# Reading a minibinder's interface with a Mesotoga DUF4332 protein

A tyrosine sits on a helix of our target, a DUF4332 domain-containing protein from Mesotoga, with a methionine one turn before it and a lysine one turn after. What should a binder offer such a surface?

Target sequence: MQPSLVARASELREKEVSSDRKGLDSFLGHDRQVIDKLAQAGIIRTDQMIEAAFTPELGESLSQRTGIEIHKIIENLKLSDLSRLKEMKGVRARLYYEAGVDTLDNLSSWESEQLRLMLIYFVEKTGFEGTPPLPKEVSSTIEAARAIGRLVLY

Starting design, a helical minibinder of 81 residues: PLTDEELERRAEELAEAYRRASSKEERDEIIAAMFRVMDAQAYAFRRRLRAEGASDEEQRRRIRALFREQLRRLQEVLRAQ

A model of the two together, with the target as the first chain:
């Protein structure tokens, strides 16, 4: 029997409520039109974004209700999920997302030195805004990803 | 300099070598070699964009897309244990 997704989401949100609420417009490179459409649907914060779209079925429903392309919904969802880690402010969340480290499961699977070298490569070769993360930042971020419960089912 | 096809073949060989590697040292060396192939691919791509007359902004956009795809493929290799 599959557990209630609503009950599971509510339980996890209560555990996370006090620490990681951010505006969807805080992410580097956000699409203003998408943000405005999400706001019209009552979605302006990362916790609301996760609640609205954390399964593929919910994401598709949101896409249909708002007229937002599904890949833009998934983008905001993934940025929101990454931002549950304290180290993942708007620029850092965008960095990891753009470099292809776009889920906490993916992030948790990296060896720290290899991930940092990959991020350095990405920043240097693409001209990404900002500096590559320091070694301790990367290792701490991976450890945090391993400790946090899975919430998004993409 | 290697052609696009030769660079792709090299990338595939490195992915296979990574799957067979038995030590951290071997894996690290293979990853470094993968980065060198990625650099060579990017260099060749930039030369083609410049020959096409692409603007600086267009070159940056397309190079970023190339690196994003390269890194996605790298992640698949590292995770495909």
């Amino acid at each position: 029997m599959q557990p209630s997704l609503v009950a599971r989401a509510s339980e996890l949100r209560e555990k996370e409520v006090s620490s990681d609420r951010k505006g969807l417009d805080s992410f580097l490179g956000h699409d203003r039109q998408v943000i405005d459409k999400l706001a019209q649907a009552g979605i302006i914060r990362t916790d609301q974004m996760i609640e609205a779209a954390f399964t593929p079925e919910l994401g598709e429903s949101l896409s249909q209700r708002t007229g937002i392309e599904i890949h833009k919904i998934i983008e905001n969802l993934k940025l929101s999920d990454l931002s549950r880690l304290k180290e993942m402010k708007g620029v850092r969340a965008r960095l990891y997302y753009e470099a292809g480290v776009d889920t906490l499961d993916n992030l948790s699977s990296w060896e720290s030195e290899q991930l940092r070298l990959m991020l350095i490569y990405f920043v240097e070769k693409t001209g990404f805004e900002g500096t590559p993360p320091l070694p301790k930042e990367v290792s701490s971020t991976i450890e945090a990803a391993r400790a946090i419960g899975r919430l998004v089912l993409y | 300099p290697l052609t696009d096809e030769e660079l792709e073949r090299r990338a595939e060989e490195l992915a296979e070598a990574y799957r067979r590697a038995s030590s951290k040292e071997e894996r690290d060396e293979i990853i470094a070699a993968m980065f060198r192939v990625m650099d060579a691919q990017a260099y060749a791509f930039r030369r083609r964009l410049r020959a096409e007359g692409a603007s600086d902004e267009e070159q940056r956009r397309r190079i970023r897309a190339l690196f994003r795809e390269q890194l996605r493929r790298l992640q698949e290799v590292l995770r495909a244990q």

Every structure here is computed, and every effect on binding is a judgment drawn from the modelled interface rather than a measurement. Each mutant is made from, and compared with, the best design so far, called the baseline.

## Q75E

Problem: What happens when glutamine 75, on binder helix 3, becomes glutamate?

Solution: Predicted binding is reduced. The replacement adds a negative charge with little change in shape, but neither design is placed reliably on the target, so contacts cannot explain the result.

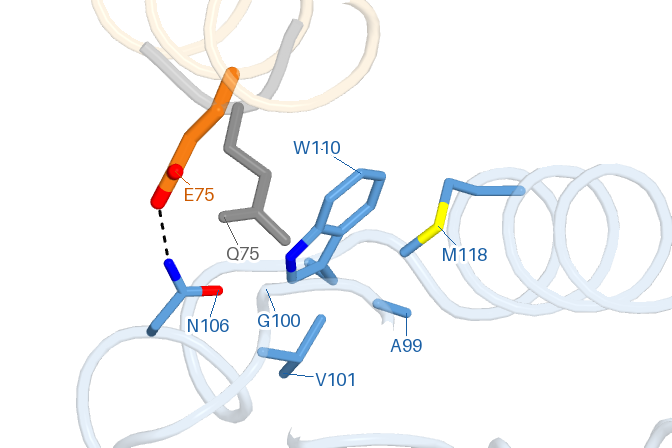
Q75E is shown near target N106, W110 and M118, with the old side chain gray, the new one orange and target residues blue. Only one of the repeated predictions is pictured each time, with dashes for its possible hydrogen bonds; the text counts only contacts that most of the models share.

## R68N

Problem: How does asparagine fare in place of R68 on helix 3?

Solution: It is predicted to impair binding. Reach and positive charge are lost, though without a dependable arrangement for either complex we cannot say which matters.

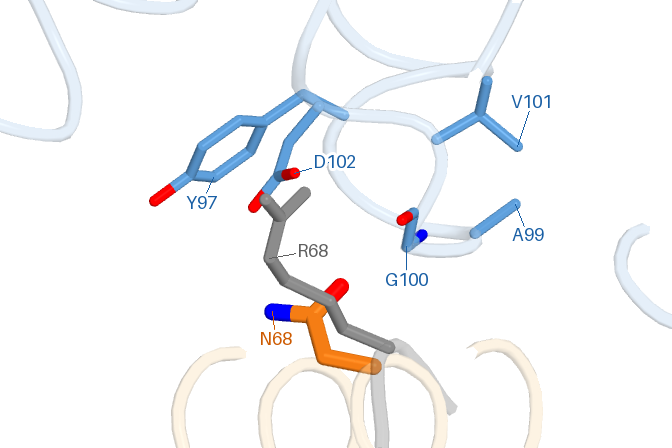
R68N is shown near target Y97, G100 and D102, with the old binder laid onto the new pose.

## R79L

Problem: What does leucine do in place of R79, near the end of helix 3?

Solution: Predicted binding is improved, and R79L enters the baseline. The binder now takes up a definite position, with L79 against target W110. A nonpolar side chain plausibly suits that broad indole ring better than a charged one.

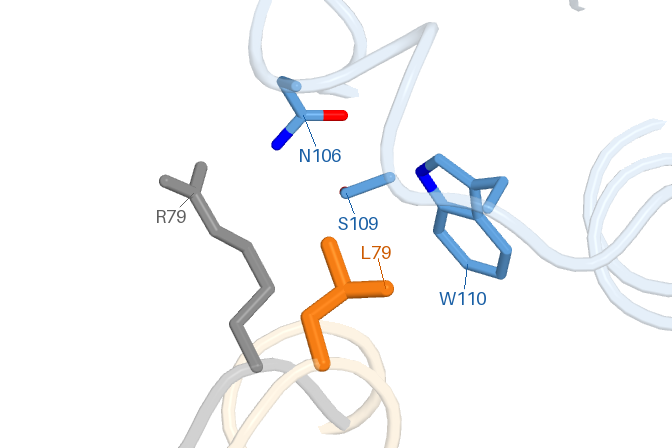
R79L is shown beside target N106, S109 and W110.

## F35N

Problem: What if F35, on helix 2, becomes asparagine?

Solution: Predicted binding falls sharply. F35 rests against target L117 and Y121, whereas the mutant has no reliable placement. A small amide probably cannot cover this hydrophobic patch.

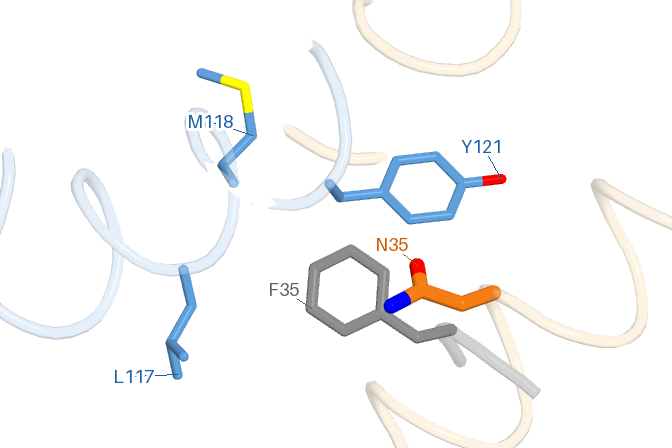
F35N is shown beside target L117, M118 and Y121.

## F35Y

Problem: And what if F35 becomes tyrosine?

Solution: This is predicted to improve binding, so F35Y joins R79L in the baseline. Y35 meets the same target residues, L117 and Y121. Keeping the ring seems to preserve the packing, but the contacts do not show what the hydroxyl adds.

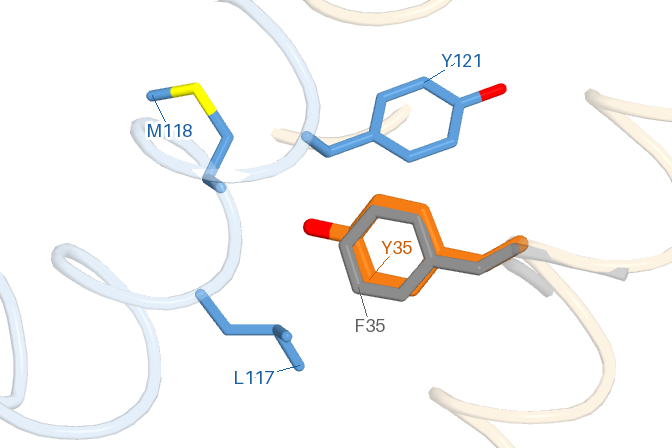
F35Y is shown beside target L117, M118 and Y121.

## D39G

Problem: What follows when glycine replaces D39 on helix 2?

Solution: Predicted binding is greatly reduced. D39 hydrogen-bonds to target Y121 and forms a salt bridge with target K125. Glycine has no side chain for either job and may also loosen the helix, and the binder's position becomes uncertain.

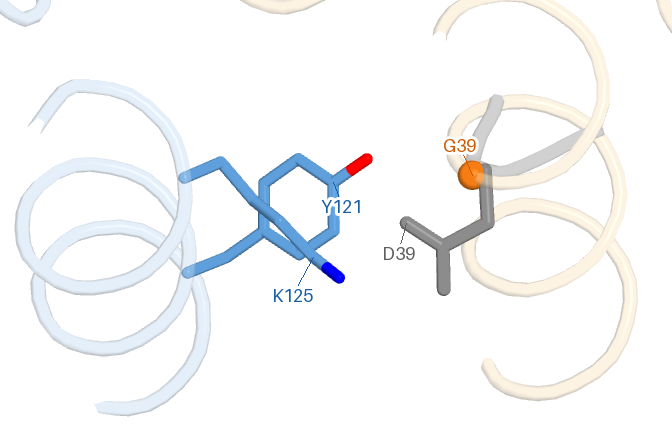
D39G is shown near target Y121 and K125, with the mutant laid onto the earlier design's pose.

## D39V

Problem: How does valine do at the same position?

Solution: It too is predicted to impair binding severely, again leaving no trustworthy placement. Valine supplies bulk without a carboxylate, so the two mutants together suggest that the polar bonds to target Y121 and K125 are what count.

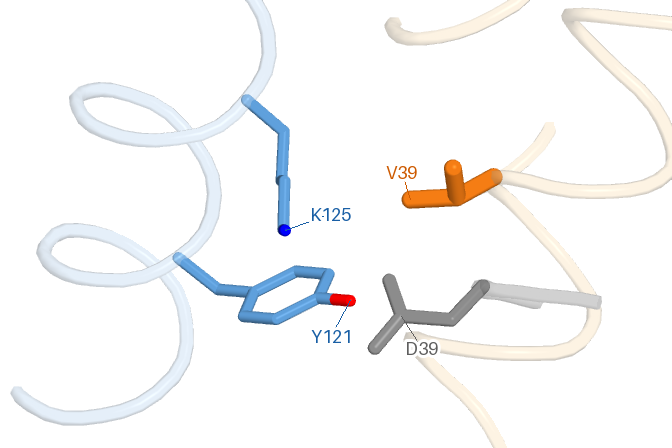
D39V is shown near target Y121 and K125.

## R46Y

Problem: What comes of exchanging R46, farther along helix 2, for tyrosine?

Solution: Predicted binding is essentially unchanged, and the baseline keeps arginine. R46 only grazes target K125 and Y46 finds no lasting partner, so little seems to be at stake in this baseline.

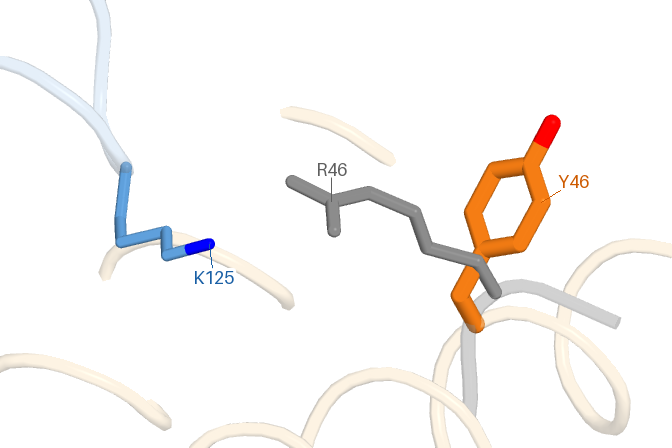
R46Y is shown near target K125.

## F67D

Problem: What happens when aspartate replaces F67 on helix 3?

Solution: Predicted binding is reduced. F67 lies against target Y121, K125 and T126, and D67 keeps only the latter two. Target K125 gains a salt bridge to binder D67 and a hydrogen bond to binder Q70, but loses its bridge to binder D39. The new polar bonds apparently do not repay these losses.

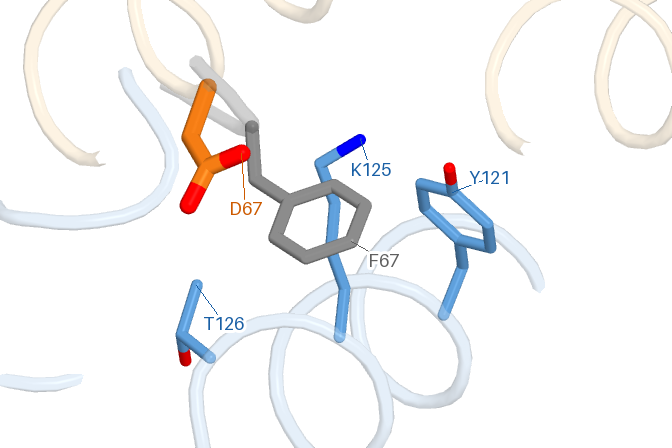
F67D is shown beside target Y121, K125 and T126.

## Y18N

Problem: How does the design respond to asparagine in place of Y18 on helix 1?

Solution: The replacement is predicted to impair binding. Y18 hydrogen-bonds to target Q114, while the shorter N18 makes no persistent contact. Binder K24, I31 and L79 also lose their respective contacts with target E113, Q114 and W110, suggesting a wider shift.

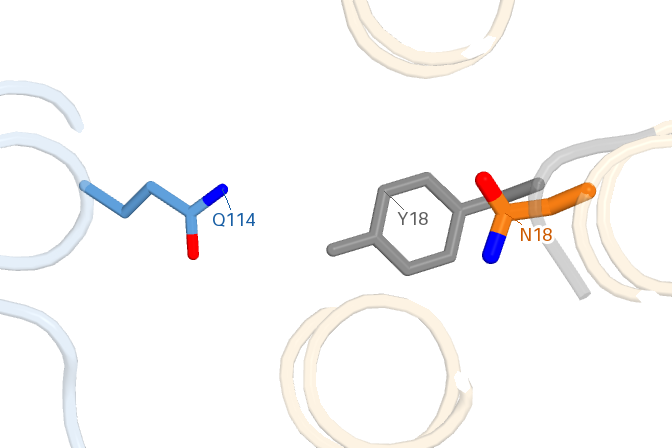
Y18N is shown near target Q114.

## I31L/M38V

Problem: What do two nonpolar replacements on helix 2, I31L and M38V, do together?

Solution: Predicted binding is greatly improved, and both are carried forward. I31 and M38 press on target Q114 and Y121 respectively, whereas L31 and V38 only brush them. Elsewhere, binder Y35 gains target M118 and binder F67 gains target F122.

Binder Y18 and K24 lose their polar links to target Q114 and E113, and binder R68 approaches the like-charged target K78. Perhaps the binder settles differently and seats its rings better, but neither replacement can be credited alone.

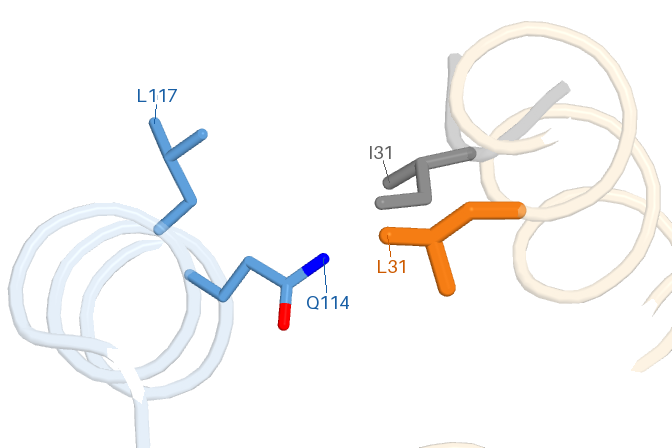
I31L is shown near target Q114 and L117.

## F67V/Q75E

Problem: What results from combining F67V and Q75E on helix 3?

Solution: The pair is predicted to impair binding strongly. V67 keeps target K125 and T126 but gives up the rings of Y121 and F122. E75 retains target N106 and W110 but loses glutamine's hydrogen bond to the backbone of target A99, plausibly because a carboxylate cannot donate one. Either loss could contribute.

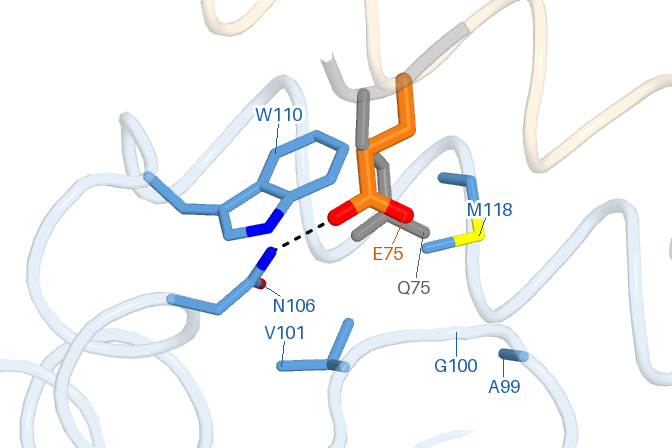
Q75E is shown near target A99, N106 and W110.

## R64L/L79R

Problem: What if an arginine and a leucine trade places on helix 3, as R64L/L79R?

Solution: Predicted binding is reduced. On the target, R64 lies along T126 and F128, hydrogen-bonds to the G127 backbone and pairs with E129, while L64 offers only packing against F122 and T126. Binder L79 covers target S109 and W110, whereas R79 merely skims N106 and S109. Both changes may cost something, which fits the earlier preference for L79.

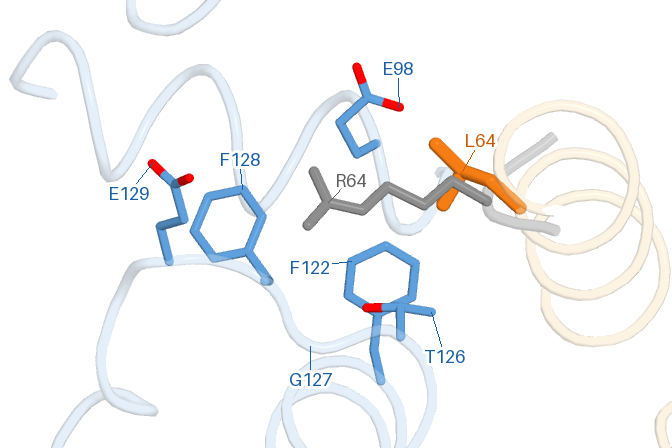
R64L is shown near target F122, T126, G127, F128 and E129.

## Y35Q/L79K

Problem: How do Y35Q on helix 2 and L79K on helix 3 fare together?

Solution: Predicted binding drops steeply. Q35 still meets target Y121, adding a backbone hydrogen bond, but loses target M118. K79 keeps target S109 but leaves W110. Although binder L74 picks up M118, poorer hydrophobic cover at the two positions is a likely cause, in unknown shares.

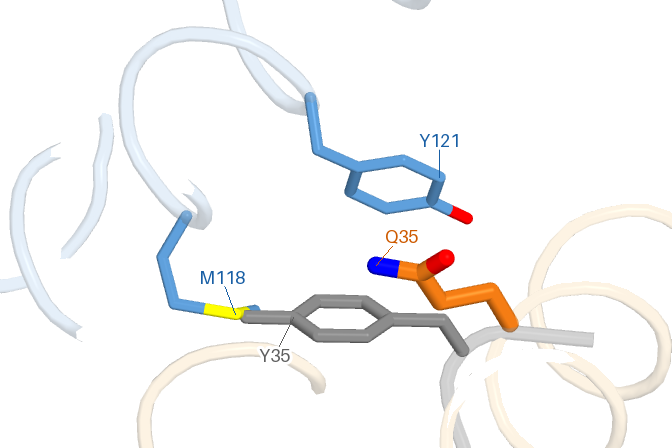
Y35Q is shown beside target M118 and Y121.

## R64Q/R68N

Problem: What happens when R64Q and R68N turn two helix 3 arginines into amides?

Solution: Predicted binding is much reduced. Q64 keeps target T126 and hydrogen-bonds to target E98, but loses the loop from G127 to E129. R68 rests on target Y97 and E98, bonds to the Y97 backbone and pairs with D102, while N68 has only glancing contact with target E98, A99 and F122. This acidic surface probably favors long, positive side chains, though the pair does not separate their roles.

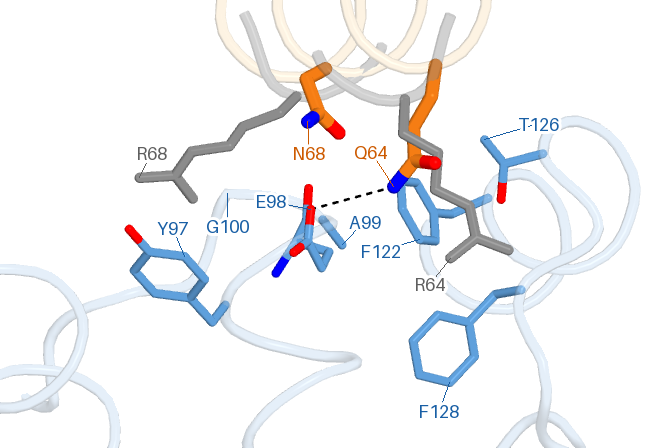
R64Q and R68N are shown near target Y97, E98, F122, T126 and F128.

## F67V

Problem: What does F67V do by itself?

Solution: It is predicted to impair binding. Valine again keeps target K125 and T126 while losing Y121 and F122, and binder Y35 slips off target M118. The decline is milder than with F67V/Q75E, suggesting that Q75E carries its own cost, as it does in the starting design.

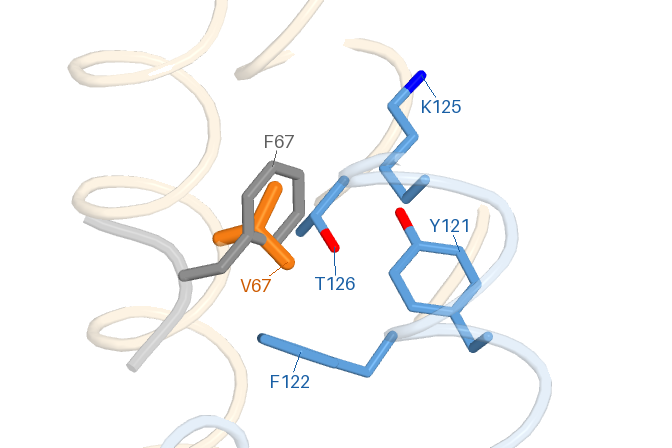
F67V is shown beside target Y121, F122, K125 and T126.

## F67W

Problem: And how does the larger tryptophan do in place of F67?

Solution: Predicted binding is greatly reduced. W67 retains target Y121, K125 and T126 but misses F122. Binder D39 loses its hydrogen bond and packing with target Y121, and binder Y35 loses target M118. Since aspartate and valine also fall short, the position appears to favor a ring of phenylalanine's size.

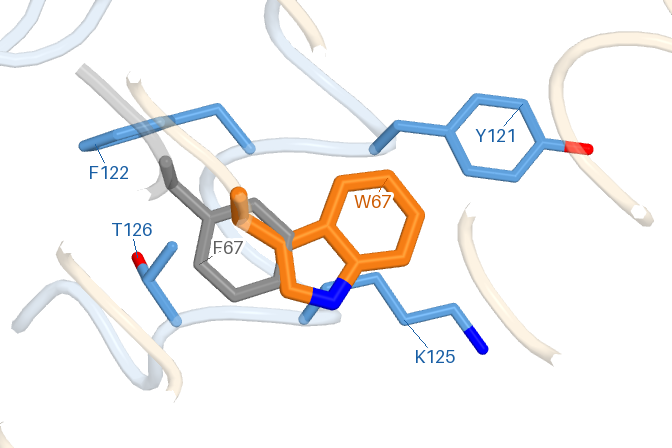
F67W is shown beside target Y121, F122, K125 and T126.

## What this target wants from a binder

The best design of the series is I31L/F35Y/M38V/R79L, with a confidently modelled interface and predicted binding far better than that of the start.

Final sequence: PLTDEELERRAEELAEAYRRASSKEERDEILAAMYRVVDAQAYAFRRRLRAEGASDEEQRRRIRALFREQLRRLQEVLLAQ

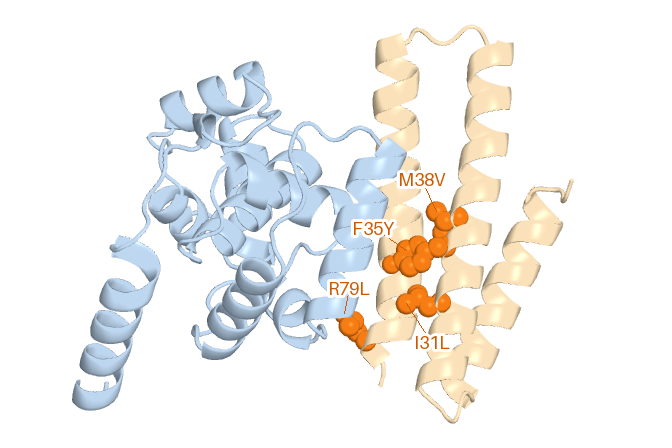
The whole final complex is shown with the target pale blue, the binder pale orange and the side chains that differ from the start as orange spheres.

The predictions favor aromatic and nonpolar cover over target M118, Y121 and F122, supplied by binder Y35, F67 and L71. Beside them, they favor aspartate at binder position 39, bonding to target Y121 and K125. Binder L31 and V38 are favored as a pair, despite their light contact.

Around target W110, the preferred design places leucines at 78 and 79, though 78 is never varied, and a neutral glutamine at 75 that bonds to target A99 and N106. Arginines at binder positions 64 and 68 reach target E129 and D102. Binder position 46 appears more tolerant, on the evidence of one mutant.

The predictions argue against small polar side chains at binder positions 18 and 35, removing the carboxylate at 39, and replacing the arginines at 64 and 68 with shorter neutral residues. They also disfavor a negative charge at 75, a positive one at 79, and a smaller, acidic or bulkier substitute for F67.